# Antibody Fv variants against transcription factor E

The target is the HTH TFE/IIEalpha-type domain of transcription factor E from Methanococcus aeolicus.

Target sequence: NNPIIQQVLLEILGDDINGFNVLEALTELTEVTDDEISRQLDLKLNTVRKLLYKLYDARLVDYNREKDEETNWYSYTWRATFTKLP

Starting Fv, numbered sequentially along each chain: VH: QVQLQQSGPRLVRPSQTLSLTCAISGDSISKFLRVWSWIRQSPSRGLEWLGRTRYLNQWQNKYAVSVESRITVNPDTSRNQFTLQLNSVTPEDTALYYCAREGIGRTQGDAFAYWGQGTLVTVSS VL: QSALTQPASVSGSPGQSITISCTGTSSDIGASDGVHWYQQHPDKAPKVLLYEVSKRPSGVSSRFSGSKSGNTASLTISGLQAEDQADYHCQSRASDGRRVFGGGTKLTVL

The two are predicted to dock like this:
């Protein structure tokens, strides 16, 4: 409902429906991994990752990073920085 | 809470079309990330996923290979329901039919979290 | 689209542990952690028992555990109880987005 947010989304994503769907998934699922978004939207993982970083650079999404002490691998969960798209 | 209520005939003759309806309460059929499926169960084949519909910018259907030439799953947003149509049935299509919704997010993944009450359909002469 | 392979039946006595296997292919069980287990009592719809290999929904006893190695998933029930007598179904998300169930396993207690 915020026309400024809508304008920013159009400038960042243009008519790329996948980017809008990724952001909407984050508002509905709250905190999810890129893999979950990939499965839910039937998108390749690389496509989801590129979109998440584009949205991150625009400050529309953020992530939490957690290190698994047993494996030393990091896991990332993503969230929108606002509650709902118009 | 989400509830799925099934309806439809229990006896269908061979070569006819099996048609079942699943009415949804506590949710909306076109809501984002909702996946609506039909599943059947028989003693010889156990549980068998038949197909699903979902709305993601447009209605998207996917069907099991074993039935894809005969099946249609139709959403109806005005009645908040979805239907199964299975054409050209044979006695092998006799089964207990369920509608179901997948889980969403991290609480149940895409497991089938909500099930209708089941409809036993017999296909015989 | 072949069904996943489960034993037709297993049995155990109260207090014992039992394991039910579910074997598929690299295109389903082996493709991802999208592997789920359902418990079904007579005349009832299946209920999610485990999801994503080993995760338990709220209200499911810790006596139920799951694992996966290669193309085989396993459900283990420890401390077997009479109410565990039921049918158990595994289900996978295939790599093409279709869903595949196993043939089901009837668990008899005693």
């Amino acid at each position: 409902n915020n026309p400024i947010i809508q304008q920013v989304l159009l400038e960042i994503l243009g008519d790329d429906i996948n980017g809008f769907n990724v952001l909407e998934a984050l508002t509905e699922l709250t905190e999810v991994t890129d893999d979950e978004i990939s499965r839910q939207l039937d998108l390749k993982l690389n496509t989801v990752r590129k979109l998440l970083y584009k949205l991150y650079d625009a400050r529309l999404v953020d992530y939490n990073r957690e290190k698994d002490e047993e494996t030393n691998w990091y896991s990332y969960t993503w969230r929108a920085t606002f509650t709902k798209l118009p | 809470q989400v509830q799925l209520q099934q309806s439809g005939p229990r006896l269908v003759r061979p070569s006819q079309t099996l048609s079942l309806t699943c009415a949804i309460s506590g949710d909306s059929i076109s809501k984002f990330l909702r996946v609506w499926s039909w599943i059947r169960q028989s003693p010889s084949r156990g549980l068998e996923w038949l197909g699903r519909t979902r709305y993601l910018n447009q209605w998207q259907n996917k069907y099991a290979v074993s039935v894809e030439s005969r099946i249609t799953v139709n959403p109806d947003t005005s009645r908040n329901q979805f239907t199964l149509q299975l054409n050209s049935v044979t006695p092998e299509d006799t089964a207990l039919y369920y509608c179901a919704r997948e889980g969403i997010g991290r609480t149940q993944g895409d497991a089938f979290a909500y099930w209708g009450q089941g409809t036993l359909v017999t296909v015989s002469s | 689209q072949s069904a996943l392979t489960q034993p037709a039946s297993v049995s155990g006595s109260p207090g014992q542990s039992i394991t039910i296997s579910c074997t598929g292919t690299s295109s389903d069980i082996g493709a991802s952690d999208g592997v789920h287990w359902y418990q079904q009592h007579p005349d009832k719809a299946p209920k999610v028992l485990l999801y994503e290999v080993s995760k338990r929904p709220s209200g499911v006893s810790s006596r139920f555990s799951g694992s996966k190695s290669g193309n085989t998933a396993s459900l283990t029930i420890s401390g077997l109880q009479a109410e565990d007598q039921a049918d158990y179904h595994c289900q996978s998300r295939a790599s093409d987005g279709r869903r595949v169930f196993g043939g089901g396993t009837k668990l008899t207690v005693l």

All structures and binding outcomes here are computed predictions, not measurements.

## 1. Heavy Gly103

With leucine in place of heavy Gly103, predicted binding is reduced. This CDR-H3 glycine only grazes target Gln40, and leucine finds no lasting contact. Light Arg93 gains a hydrogen bond to the backbone of target Arg39, so the contacts do not explain the loss; perhaps the loop needs glycine's flexibility. The starting design remains the incumbent.

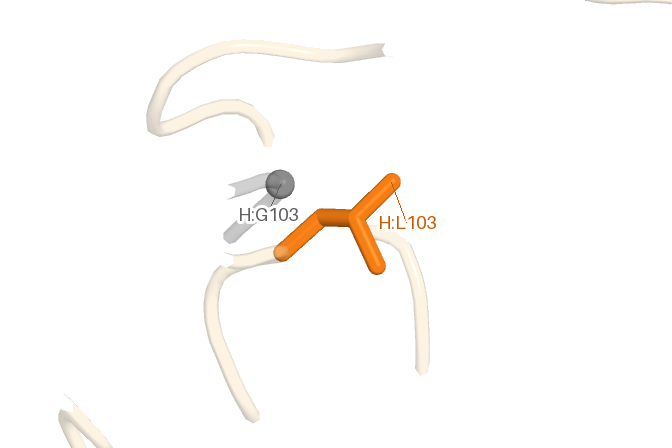
Leucine (orange) in place of heavy Gly103 (gray), with no target residue (blue in close-ups) near enough to draw. Throughout, dashed lines are the polar contacts of just the one model drawn; the discussion ignores those that don't recur across predictions.

## 2. Heavy Phe32 and Asn57

A variant with serine in place of heavy Phe32 and valine in place of heavy Asn57 is expected to be a far weaker binder. In the incumbent, Phe32 of CDR-H1 lies against target Asn21, Glu24, Ala25, Glu28 and Leu41, while Asn57 of CDR-H2 touches target Ile17 and hydrogen-bonds to Asn21. The variant cannot be placed reliably on the target, and either mutation could be responsible.

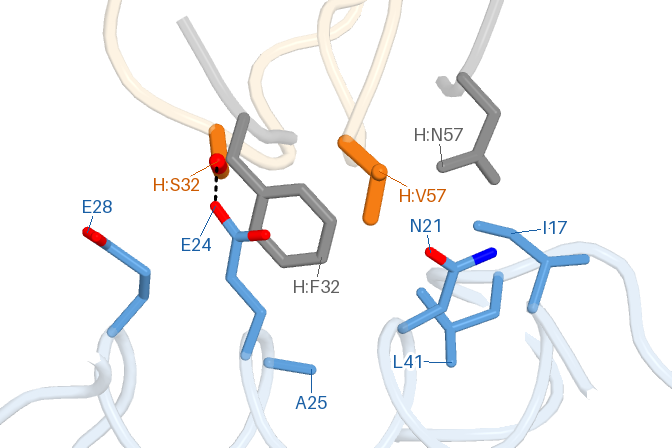
Serine and valine in place of heavy Phe32 and Asn57, with target Ile17, Asn21, Glu24, Ala25, Glu28 and Leu41.

## 3. Heavy Phe32

Tyrosine in place of heavy Phe32 sharply reduces predicted binding, and no dependable arrangement of the complex emerges. Tyrosine adds only a hydroxyl, which suggests that the helical surface around target Ala25 and Leu41 tolerates extra length or polarity poorly.

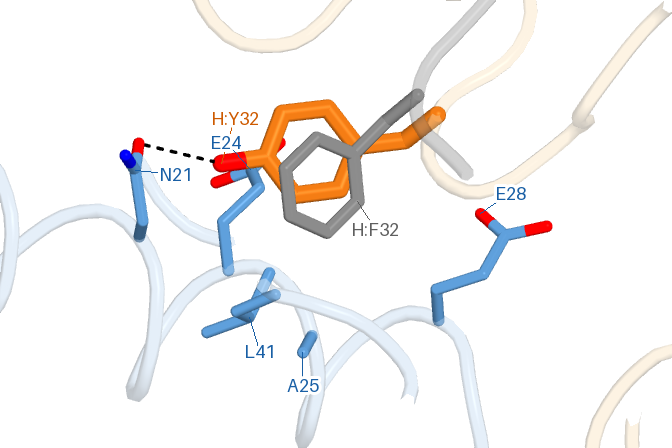
Tyrosine in place of heavy Phe32, with target Asn21, Glu24, Ala25, Glu28 and Leu41.

## 4. Heavy Leu56

Predicted binding is essentially unchanged with isoleucine in place of heavy Leu56. The CDR-H2 leucine rests on target Leu41, whereas isoleucine, equally hydrophobic but branched nearer the backbone, only brushes target Asn21 and Leu41. The looser fit seems to cost little, and the incumbent stays.

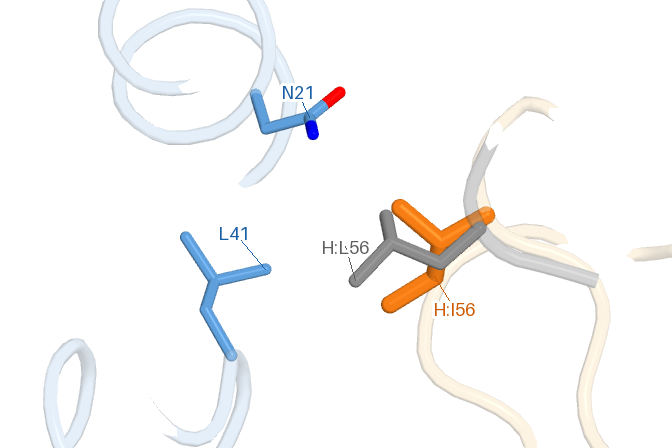
Isoleucine in place of heavy Leu56, with target Asn21 and Leu41.

## 5. Heavy Arg54 and Gly105

Glutamate in place of heavy Arg54, together with arginine in place of heavy Gly105, greatly reduces predicted binding. Heavy Arg54 donates a hydrogen bond to the backbone of target Gln40, which glutamate cannot do. Heavy Gly105 skims target Leu29, Glu36 and Gln40, where arginine might be crowded. The variant has no reliable binding mode, and the two effects cannot be separated.

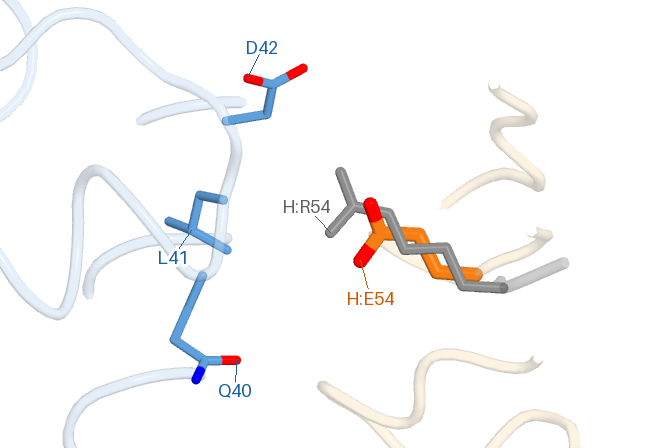
Glutamate in place of heavy Arg54, with target Gln40, Leu41 and Asp42.

## 6. Heavy Gly105 and light Glu52

Valine in place of heavy Gly105 and tyrosine in place of light Glu52 leave predicted binding about the same. Valine fits against target Glu36 and Gln40, with a backbone hydrogen bond to the latter. Tyrosine exchanges a salt bridge with target Arg39 for packing and removes a negative charge near target Glu36.

Elsewhere, heavy Gln58 reaches target Ile17 and light Arg99 pairs with target Asp42, but heavy Phe32 leaves target Leu41. Gains and losses may cancel, and neither mutation is kept.

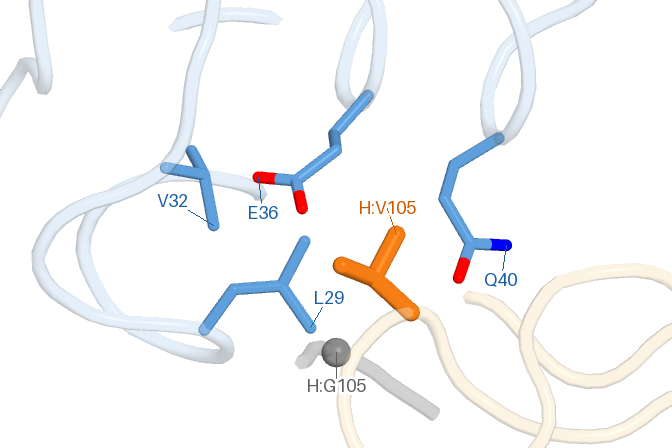
Valine in place of heavy Gly105, with target Leu29, Val32, Glu36 and Gln40.

## 7. Heavy Phe32

With leucine in place of heavy Phe32, the variant is expected to be a stronger binder and becomes the incumbent. Leucine retains the contacts with target Asn21, Glu24, Ala25 and Leu41, giving up Glu28. Heavy Leu33 now meets target Gln40, and heavy Asp110 forms a salt bridge with target Arg39. A smaller side chain that is still nonpolar may let the loops settle closer.

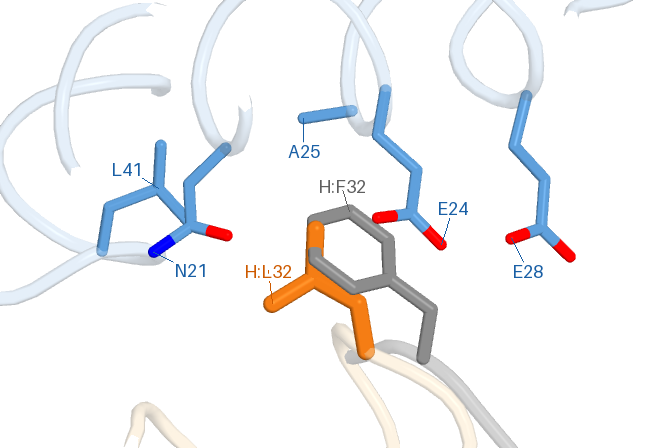
Leucine in place of heavy Phe32, with target Asn21, Glu24, Ala25, Glu28 and Leu41.

## 8. Light Arg93

Tyrosine in place of light Arg93 makes little difference to predicted binding. Both side chains lie against target Arg39 from CDR-L3, but tyrosine avoids the like-charge pairing. Heavy Leu33 gains contact with target Glu28, heavy Arg52 a salt bridge with target Asp42, and heavy Arg54 a hydrogen bond to the target Leu41 backbone. However, heavy Leu32 comes away from target Asn21, Ala25 and Leu41, possibly offsetting this. The incumbent stands.

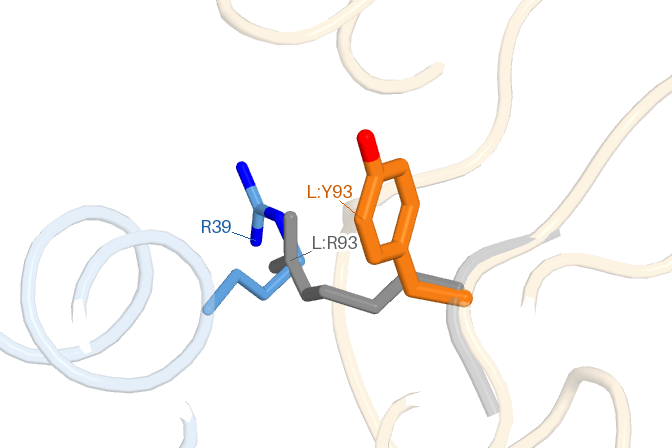
Tyrosine in place of light Arg93 beside target Arg39, with the old binder laid onto the new pose.

## 9. Heavy Asn57

Tyrosine in place of heavy Asn57 is expected to give a much weaker binder. Contact with target Ile17 survives, but the hydrogen bond moves from target Asn21 to Asn18, and heavy Leu33 picks up target Glu28. These shifts hardly explain so large a drop, though the site may prefer a compact partner for Asn21.

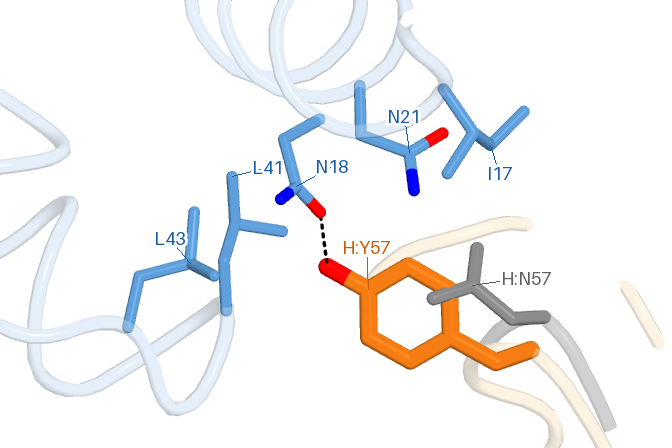
Tyrosine in place of heavy Asn57, with target Ile17, Asn18, Asn21, Leu41 and Leu43.

## 10. Heavy Asp110

Predicted binding is reduced by asparagine in place of heavy Asp110. The neutral amide loses the CDR-H3 salt bridge to target Arg39 and makes no stable contact instead, a likely cause of the decline. Heavy Leu33 also shifts from target Gln40 to Glu28, and the charge of light Arg93 is no longer close to target Arg39.

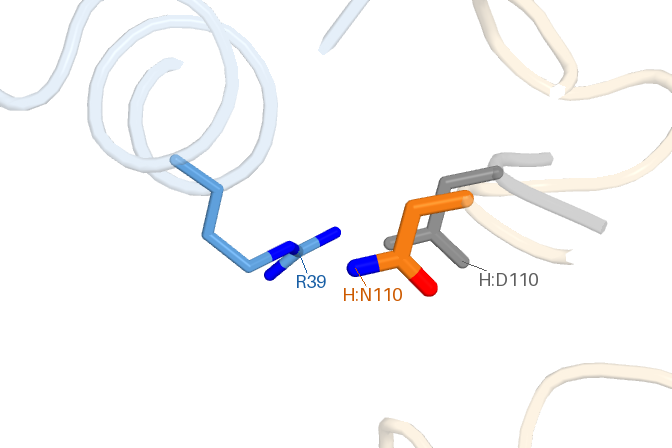
Asparagine in place of heavy Asp110, with target Arg39.

## 11. Heavy Arg34

The variant with tyrosine in place of heavy Arg34 is expected to be a weaker binder. The CDR-H1 arginine forms a salt bridge with target Glu28, while tyrosine has no consistent partner. A positive charge appears useful beside this acidic part of the helix.

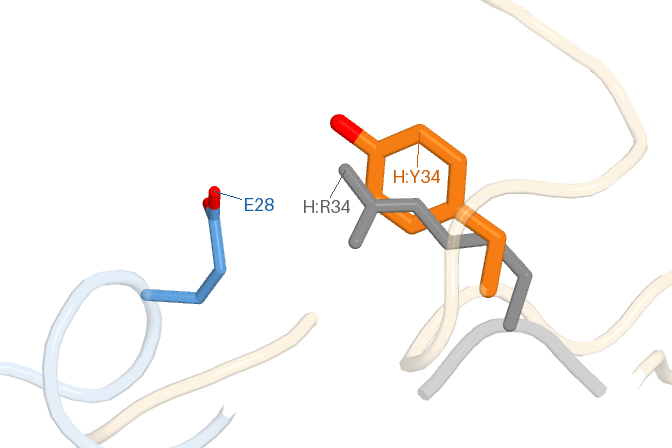
Tyrosine in place of heavy Arg34, with target Glu28.

## 12. Heavy Lys31

Valine in place of heavy Lys31 strongly reduces predicted binding, leaving no trustworthy placement of the Fv. The lysine has only glancing contact with target Glu28, too little to explain the result. Longer-range charge attraction or the shape of CDR-H1 may be involved.

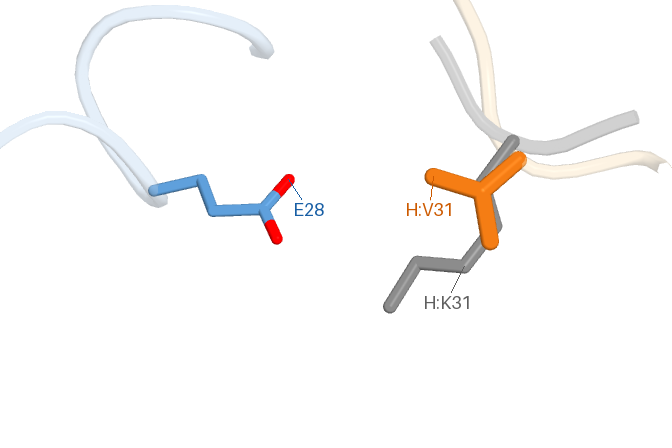
Valine in place of heavy Lys31 near target Glu28, with the variant laid onto the earlier design's pose.

## 13. Heavy Arg34 and Arg106

With glutamate in place of heavy Arg34 and glutamine in place of heavy Arg106, predicted binding falls steeply. In the incumbent, Arg34 pairs with target Glu28, and heavy Arg106 lightly touches target Thr30, Glu31, Val32, Glu36 and Thr77. The variant yields no convincing complex. Both mutations make the Fv more negative opposite an acidic surface, so repulsion is plausible, though neither is tested alone.

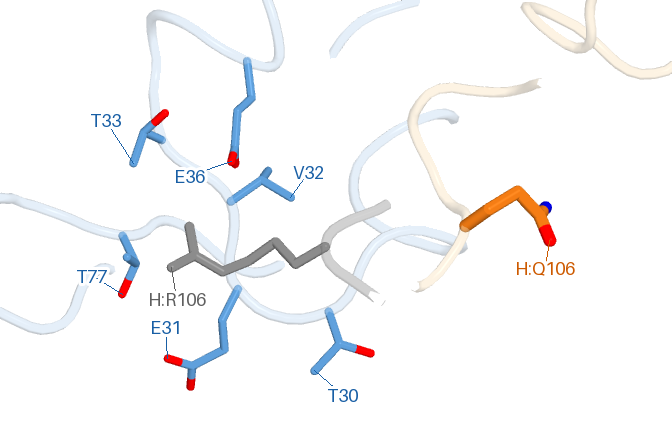
Glutamine in place of heavy Arg106 near target Thr30, Glu31, Val32, Thr33, Glu36 and Thr77, with the variant laid onto the earlier design's pose.

## 14. Heavy Leu33 and light Glu52

Serine in place of heavy Leu33 plus tyrosine in place of light Glu52 is expected to make a far weaker binder, with no well-defined position on the target. Heavy Leu33 covers target Ala25, Leu29 and Gln40, while light Glu52 sits near the like-charged target Glu36. Lost hydrophobic packing is the likelier cause, since variant 6 tolerates the same tyrosine, albeit in a different background.

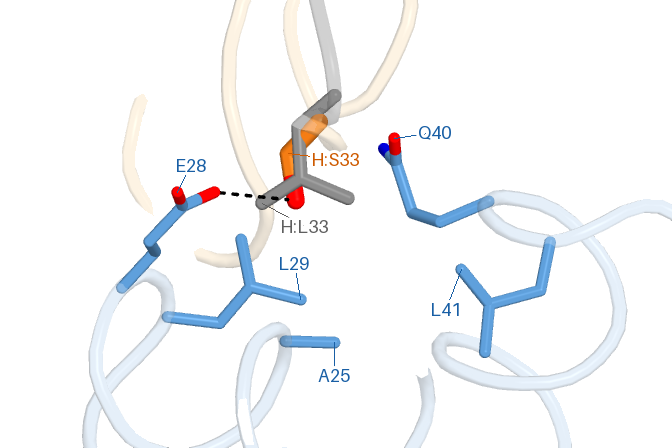
Serine in place of heavy Leu33, with target Ala25, Glu28, Leu29, Gln40 and Leu41.

## 15. Heavy Asp110 and light Arg93

Threonine in place of heavy Asp110 and tyrosine in place of light Arg93 improve predicted binding, and both are kept. Threonine trades the salt bridge with target Arg39 for packing against Arg39 and Gln40. Tyrosine lies against target Arg39 and Asp42, hydrogen-bonding to the latter. Heavy Leu33 adds target Glu28 and Leu41, and heavy Arg52 pairs with target Asp42, although heavy Leu56 loses target Leu41.

Tyrosine alone is neutral in variant 8 and threonine is never tested alone, so the gain could come from threonine or from the combination.

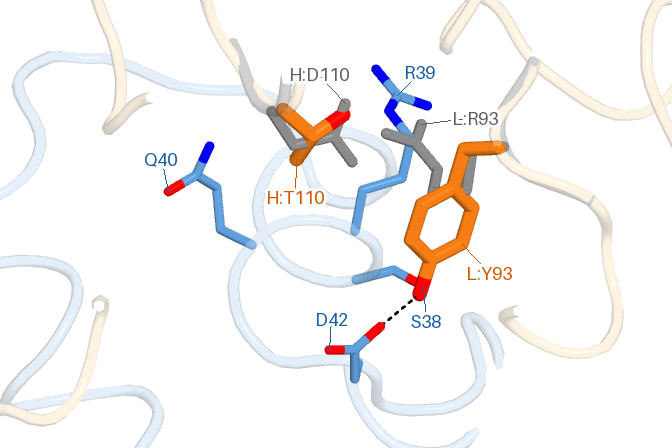
Threonine in place of heavy Asp110 and tyrosine in place of light Arg93 near target Ser38, Arg39, Gln40 and Asp42, with the old binder laid onto the new pose.

## The resulting design

The best design is variant 15, carrying heavy Leu32, heavy Thr110 and light Tyr93. It is expected to be a far stronger binder than the start, with moderate confidence in its modelled interface.

Final sequence: VH: QVQLQQSGPRLVRPSQTLSLTCAISGDSISKLLRVWSWIRQSPSRGLEWLGRTRYLNQWQNKYAVSVESRITVNPDTSRNQFTLQLNSVTPEDTALYYCAREGIGRTQGTAFAYWGQGTLVTVSS VL: QSALTQPASVSGSPGQSITISCTGTSSDIGASDGVHWYQQHPDKAPKVLLYEVSKRPSGVSSRFSGSKSGNTASLTISGLQAEDQADYHCQSYASDGRRVFGGGTKLTVL

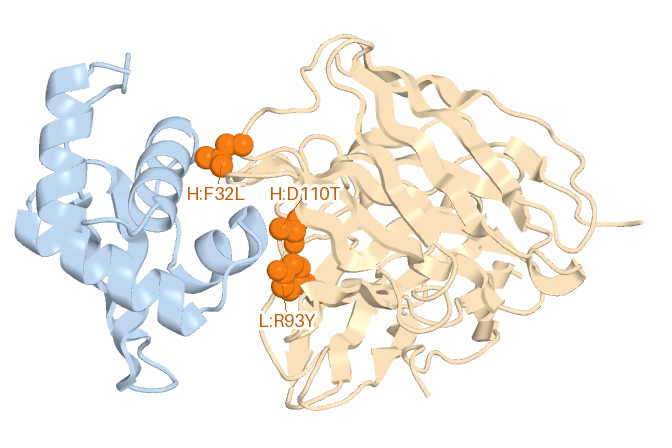
The final complex, with the target pale blue, the binder pale orange and side chains that differ from the start as orange spheres.

## What this target wants

The predictions favor nonpolar side chains at heavy 32 and 33, over target Ala25, Leu29 and Leu41. At heavy 32, leucine does better than phenylalanine and tyrosine far worse. Nearby, they favor asparagine over tyrosine at heavy 57, facing target Asn18 and Asn21.

They also favor keeping positive charge around this patch. Heavy Lys31 and Arg34, near target Glu28, each fare worse when replaced. In the final model, heavy Arg52, heavy Arg54 and light Arg99 pair with target Asp42, and light Lys55 with target Glu36, though none is tested singly.

Around target Arg39, the preferred combination is uncharged packing by heavy Thr110 and light Tyr93, with light Glu52 supplying a salt bridge. Replacements that surrender a salt bridge without making a new contact are best avoided. On the less direct evidence of paired mutations, so are serine at heavy 32 or 33 and glutamate at heavy 34 or 54.